# Fitting a minibinder to the aromatic and polar face of a DUF1801 protein

How should a small helical protein cover a surface where aromatic rings sit among hydroxyls, histidines and charges? Burying a ring is usually favourable, but a polar neighbour buried with it loses its water and may need a new partner. That is the problem posed by this DUF1801 domain-containing protein from an Actinomycetes bacterium.

Target sequence: MTVIDDFLVGVKEPQRSVLLELRKVILEFIPDAEECISYNLPCFKVDGKGIAGFDAYKNHNSYFPFSGHVFQELTSELEGYTFTKGSLHFSKDECLPRDLVKRLIEVRLAQAF

Starting 70-residue minibinder: MTKEELQMLKNIYKANPEEYKKEYGKKIGEFTMEDIGILVEALAPGMSEKQREEFIKDFAKIYREFEDSQ

The two are predicted to dock like this:
Amino acid sequence: MTVIDDFLVGVKEPQRSVLLELRKVILEFIPDAEECISYNLPCFKVDGKGIAGFDAYKNHNSYFPFSGHVFQELTSELEGYTFTKGSLHFSKDECLPRDLVKRLIEVRLAQAF
Amino acid sequence: MTKEELQMLKNIYKANPEEYKKEYGKKIGEFTMEDIGILVEALAPGMSEKQREEFIKDFAKIYREFEDSQ
Repeated sequence: MTVIDDFLVGVKEPQRSVLLELRKVILEFIPDAEECISYNLPCFKVDGKGIAGFDAYKNHNSYFPFSGHVFQELTSELEGYTFTKGSLHFSKDECLPRDLVKRLIEVRLAQAF
Repeated sequence: MTKEELQMLKNIYKANPEEYKKEYGKKIGEFTMEDIGILVEALAPGMSEKQREEFIKDFAKIYREFEDSQ
């Protein structure tokens, strides 16, 4: 079990299952990422840089791109979502679409490296 | 977060850490995790390891409260 698996034991359903699914999707695109807990939330690092993260909250889940410049590259893909500069909100019951997660990671990687 | 906002927060923290908490609490929804990393690195020369841990813990608590209110 990884530190993110341990973290998710404390998260209630349905968010635990949703975030476990998101973890799998993230690792499809960055399989060599270091999984860690940063700022008290699950984080995926590549070469020491945070690329993706997530957490469960009272009314939603959040995806963190670790950059204030990722979401602005994806405005058409993010239609219908609520987000701040650094937090993309998604349903407690439904994971982000696989193709959207791919785009989030691609944009972040292109900026970081 | 703009460079001006980052510099303002750095100046407040160095002058009065309690006032700093009040200021970044007002702006918490504008922070990215990258912004927090940059701020920590900017303050690190003046921080002990205990101070750094406490800063990160305080941020995480305030940020969770913000997200839970959304």

All structures and binding effects here come from computation, not experiment.

At the start, the binder's T32 rests against target loops, and its M33 and I36, on helix 3, meet the target's Y39. Helix 4 runs from Y39 past the target's F64 to Y57 and K58. Each variant is built on the best design so far, called the reference.

## R64K, E67S and D68E

If built, would this variant beat the reference?

Result: Probably not; it is predicted to fall far short.

In the reference, the binder's R64 forms a salt bridge with the target's D55, while E67 hydrogen-bonds to target H60, S62, S87 and H89. Binder D68 bonds to the backbone of target K58. The variant cannot be placed reliably. Changing the reach of these polar groups may disrupt the network, but no single substitution can be blamed.

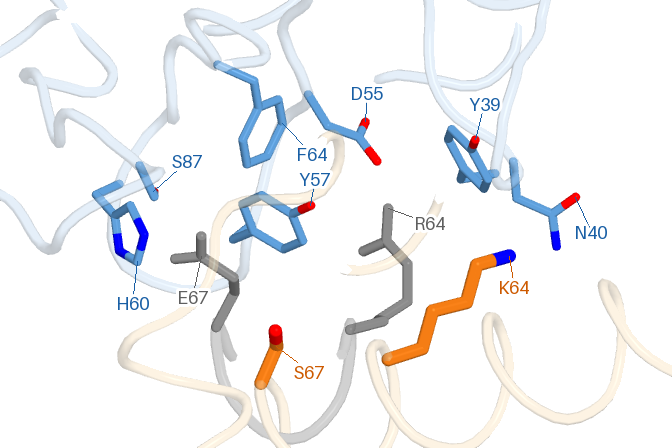
R64K and E67S overlaid on the reference pose near target D55, Y57 and H60, with old side chains gray, new ones orange and target residues blue. Only one of the repeated predictions is pictured each time, with dashes for its possible hydrogen bonds; the text counts only contacts that most of the models share.

## G29A and D68Q

Should this variant bind more or less avidly?

Result: About equally, by prediction.

On helix 2, alanine only grazes the target's T84, as glycine did. Glutamine at 68 keeps the hydrogen bond to the target's K58 backbone and leans on Y57 instead of K58, suggesting that a negative charge is dispensable here. Neither substitution is kept.

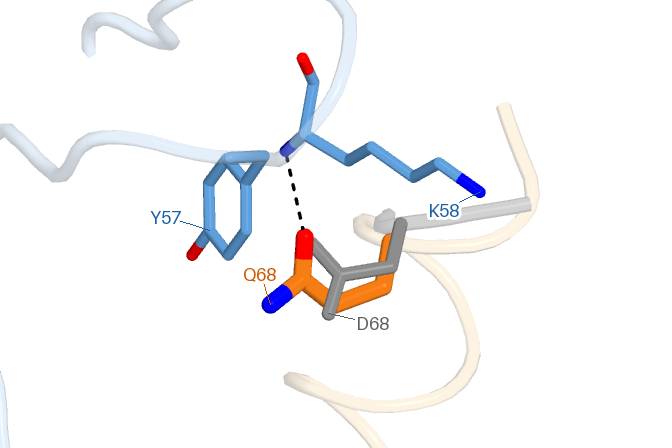
D68Q beside target Y57 and K58.

## K27Y and E67L

Would these substitutions strengthen the binder's grip?

Result: Yes, the modelled grip is stronger.

Position 27, on helix 2, makes no lasting target contact with either residue. Leucine at 67 gives up glutamate's hydrogen bonds, stays against the target's Y57 and adds contact with F64. Covering rings may pay better than partly burying a charge, although K27Y could also contribute. Both enter the reference.

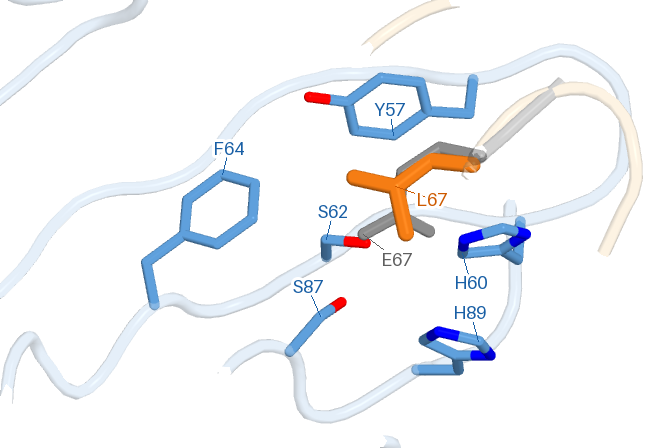
E67L among target Y57, H60, F64 and H89.

## M33Y, Y63L and L67I

How would these substitutions change the interaction?

Result: They are predicted to weaken it greatly.

Binder M33 lies against target Y39, F64 and F66, and binder Y63 and L67 also touch F64. No dependable pose emerges for the variant. All the replacements can pack against rings, so the trouble may be shape, though its source is unresolved.

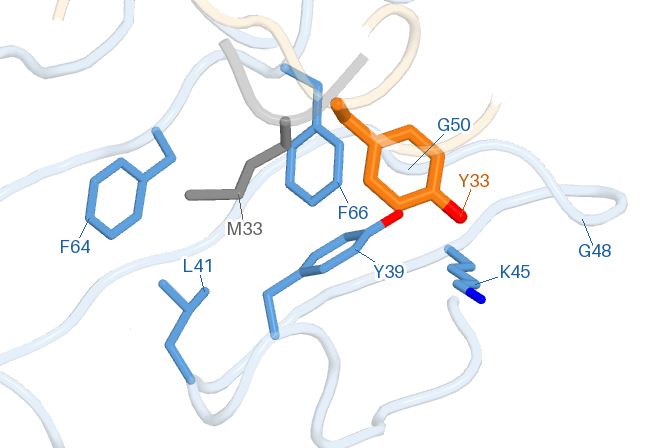
M33Y overlaid on the reference pose near target Y39, F64 and F66.

## L67K

Does lysine here favour binding or disfavour it?

Result: It disfavours binding in the model.

Lysine restores hydrogen bonds to target S62, S87 and H89 but loses F64. Elsewhere, binder F59 leaves target Y39, and the binder's own F66 leaves target T84. The new bonds apparently cannot repay the lost packing and the cost of stripping water from a charge.

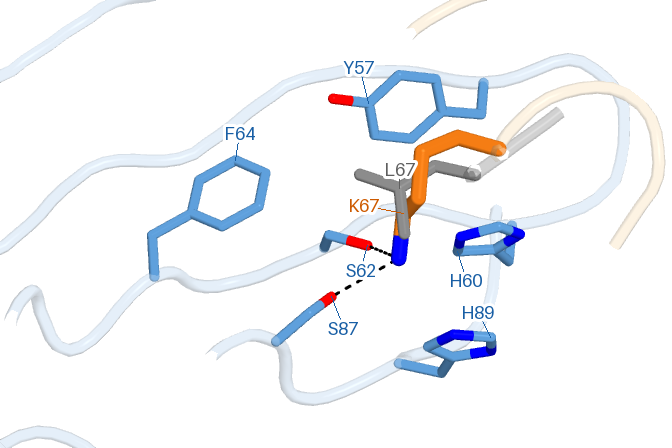
L67K near target S62, F64, S87 and H89.

## M33V and L67H

Would this variant outperform the reference?

Result: Probably not; its computed binding is far weaker.

The shorter valine still touches target Y39, F64 and F66. Histidine at 67 keeps target Y57 and hydrogen-bonds to H60, but loses F64. This echoes lysine, although looser packing by valine could also matter.

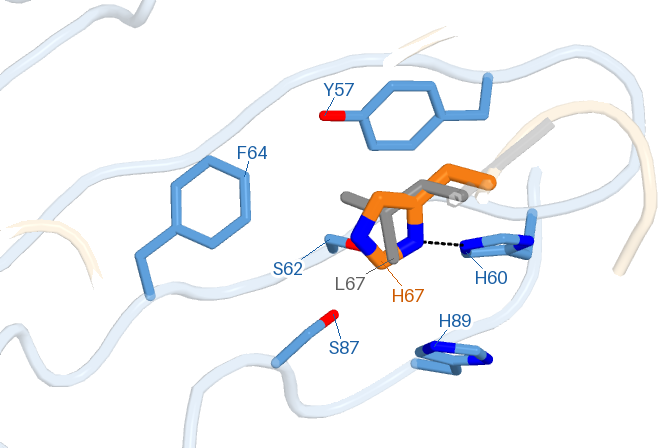
L67H near target Y57, H60 and F64.

## M33L, I56M and Q70E

Is this variant more or less avid than the reference?

Result: Much less avid, according to the prediction.

Leucine at 33 gains contact with target G50 and a backbone hydrogen bond with target F66, but loses F64. Methionine at 56, on helix 4, drops isoleucine's contact with target Y39, and the terminal glutamate abandons glutamine's contact with target H89. Any of these losses could matter.

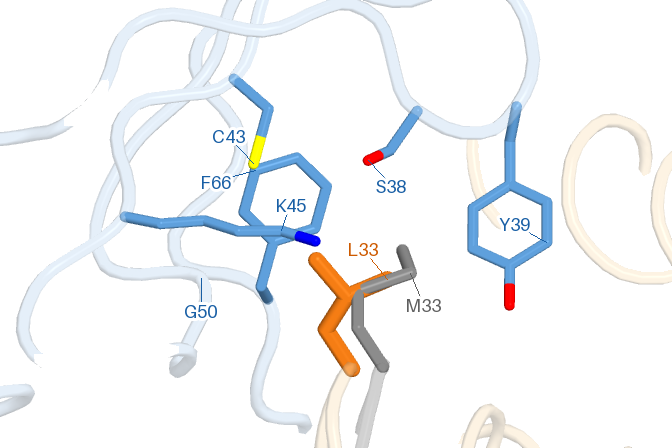
M33L near target Y39, G50 and F66, with the old binder overlaid on the new pose.

## D68Y

Would tyrosine tighten the grip?

Result: No, a much weaker grip is expected.

Aspartate touches the target's K58 and hydrogen-bonds to its backbone. With tyrosine, the binder's placement becomes uncertain. Since glutamine kept that bond, a bulky ring may simply be unable to present a polar group in the same spot.

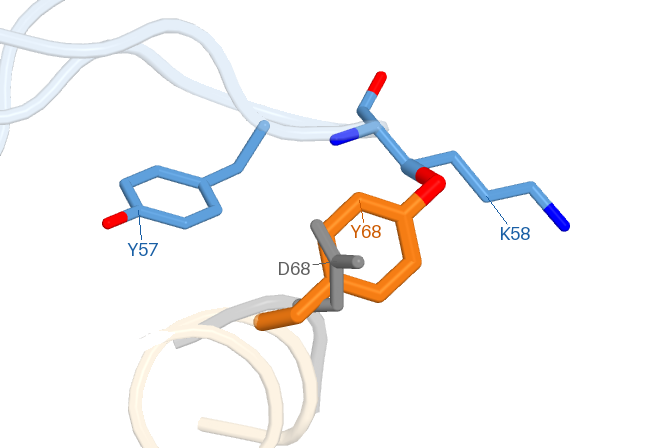
D68Y beside target Y57 and K58.

## L67M

What would methionine do to the interaction?

Result: It would weaken it, the model suggests.

Methionine touches target Y57 and H60 rather than Y57 and F64. As with lysine, binder F59 and F66 lose their contacts too. Being nonpolar seems insufficient: leucine's branched shape may be what fits against both aromatic rings.

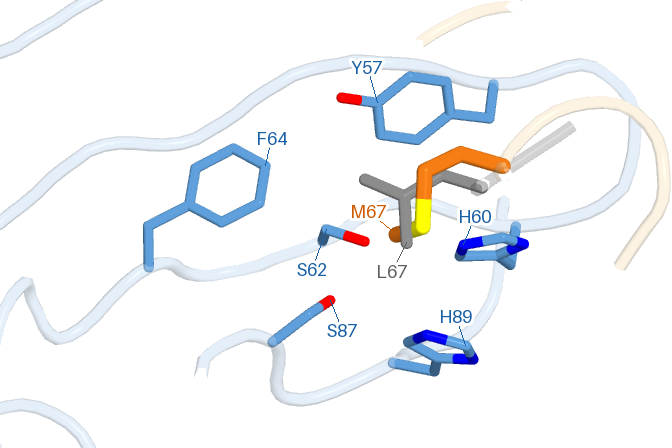
L67M near target Y57, H60 and F64.

## F31L and E34D

Do these substitutions help or hinder binding?

Result: They hinder predicted binding severely.

Binder F31, in a loop, only brushes target G86. E34, on helix 3, forms a salt bridge with target R108 and a backbone hydrogen bond with target F66. The variant yields no trustworthy pose. Aspartate may be too short for the bridge, or removing the ring may unsettle the binder's loop.

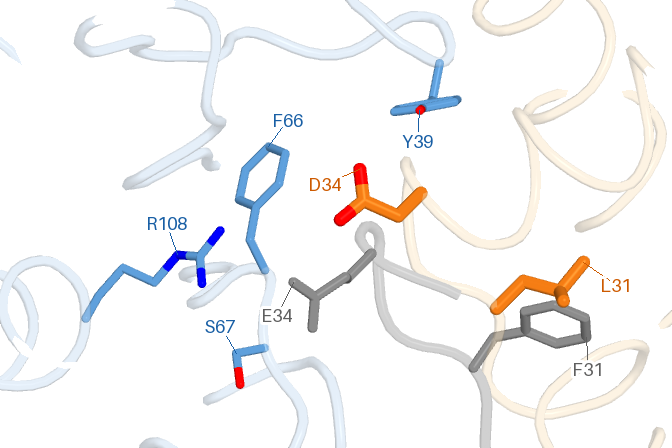
F31L and E34D overlaid on the reference pose near target F66, S67 and R108.

## Y24M

If made, would this variant bind better than the reference?

Result: Most likely yes, going by the computation.

Neither residue at this helix 2 position touches the target consistently, so contacts do not explain the gain. An effect on the binder's own packing is possible. Y24M joins the reference.

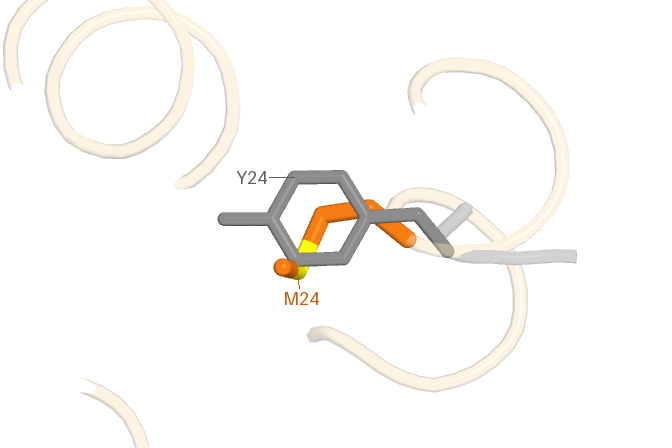
Y24M, with no target residue close enough to draw.

## G29S

Would serine make the binder more or less avid?

Result: Predicted avidity stays about the same.

Like glycine, serine merely skims target T84 and K85, and its hydroxyl finds no target partner. Binder A60 picks up contact with target N40 without evident benefit. The reference stands.

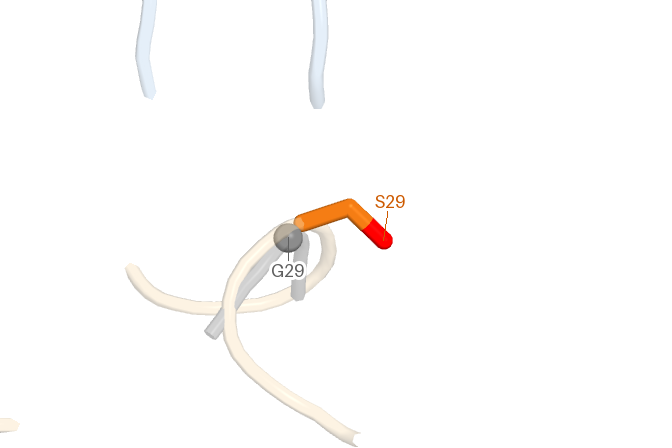
G29S, with no target residue near enough to show.

## D58E

Would glutamate strengthen the hold on the target?

Result: No, computed binding stays roughly where it was.

This helix 4 position has no persistent target contact before or after. Lengthening the side chain while keeping its charge presumably changes little, and D58 stays.

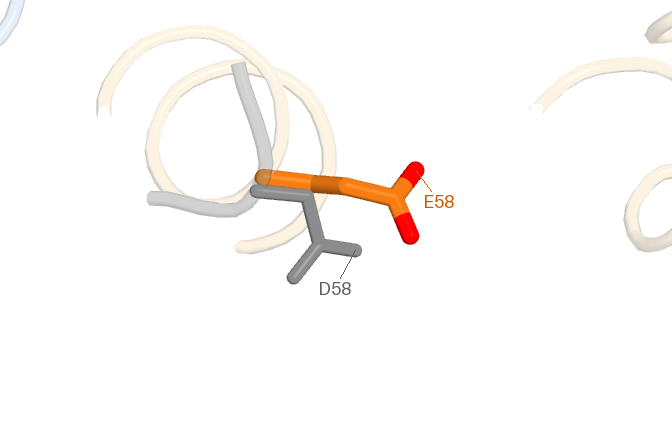
D58E, with no target residue within drawing range.

## N11D, G29S and I62K

How would this combination affect the interaction?

Result: It is predicted to strengthen it.

Positions 11, on helix 1, and 62, on helix 4, make no regular target contact either way, and S29 again just skims T84 and K85. Binder M33 gains contact with target L41, perhaps through an indirect shift. G29S alone was neutral, which points to the other substitutions or the combination. All three are carried forward.

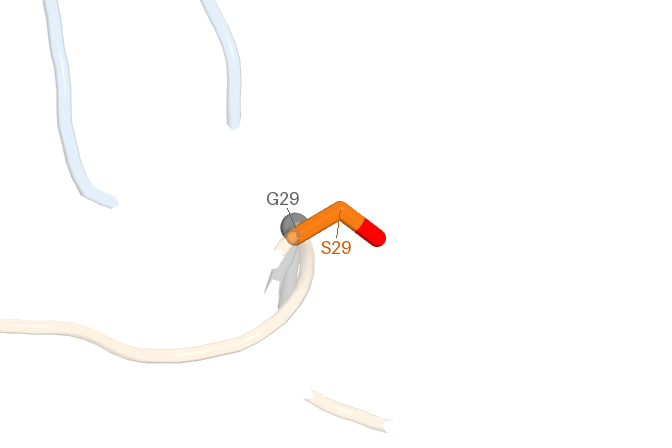
G29S in the combined variant, with no target residue close enough to draw.

## T32G, I36L and Y63I

Does this set favour or disfavour binding?

Result: It strongly disfavours binding in the model.

Binder T32 hydrogen-bonds to the target's F66 backbone and nestles against S67, K85 and G86. Glycine leaves only glancing contacts, and nearby binder E34 loses its backbone bond. Leucine at 36 retains target Y39, but isoleucine at 63 loses F64. A loosened loop and an uncovered ring are both plausible causes.

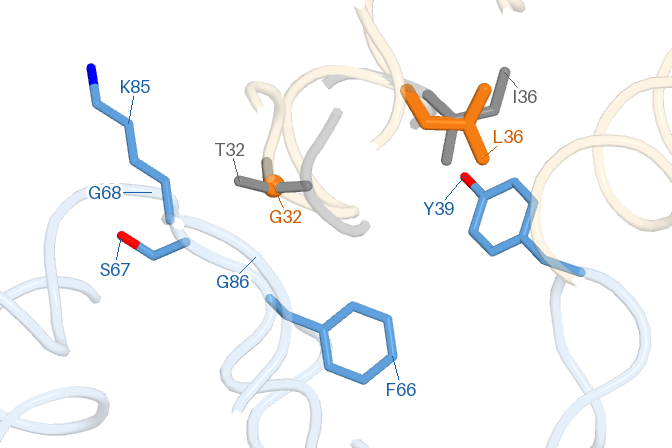
T32G and I36L near target Y39, F66, S67 and G86.

## S29L, G37S and Y63W

Would this variant surpass the reference?

Result: Probably not; they are predicted to be even.

Leucine at 29 now rests on target T84, while position 37, on helix 3, still only brushes Y39. Tryptophan at 63 preserves tyrosine's contact with target F64, suggesting that another aromatic fits. None is kept.

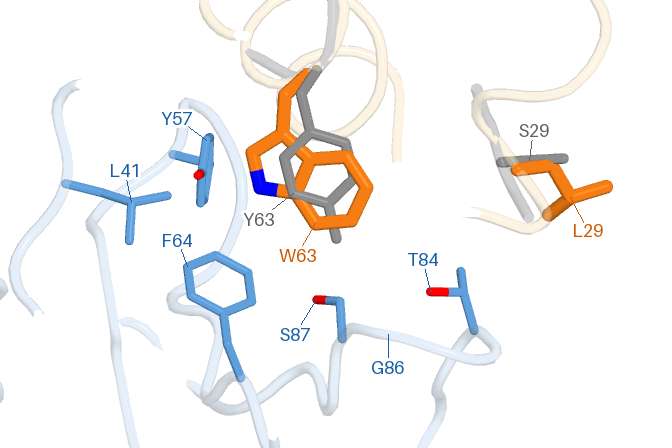
S29L and Y63W near target F64 and T84.

## What this target wants

The best design carries N11D, Y24M, K27Y, G29S, I62K and E67L. It has a confidently modelled interface and is predicted to bind far better than the start.

Final sequence: MTKEELQMLKDIYKANPEEYKKEMGKYISEFTMEDIGILVEALAPGMSEKQREEFIKDFAKKYREFLDSQ

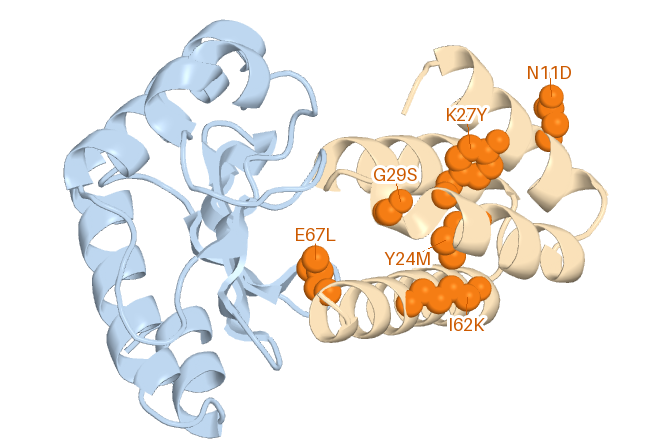
The final complex, with the target pale blue, the binder pale orange and substituted side chains as orange spheres.

The predictions favour covering the target's rings with well-fitted side chains. Target F64 is met by methionine at binder position 33, an aromatic at 63 and leucine at 67, which also covers Y57. Binder I36, I56 and F59 gather on target Y39.

Around this packing, they favour keeping binder T32 and E34 against the target's F66 backbone, salt bridges from binder E34 to target R108 and binder R64 to target D55, and aspartate or glutamine at 68 for the target's K58 backbone. Most of these were changed only in groups, so their individual worth is uncertain. Positions away from the interface also deserve attention, as Y24M shows.

The clearest things to avoid are lysine or methionine at 67 and tyrosine at 68. More broadly, the predictions discourage giving up contact with target F64, even in exchange for hydrogen bonds.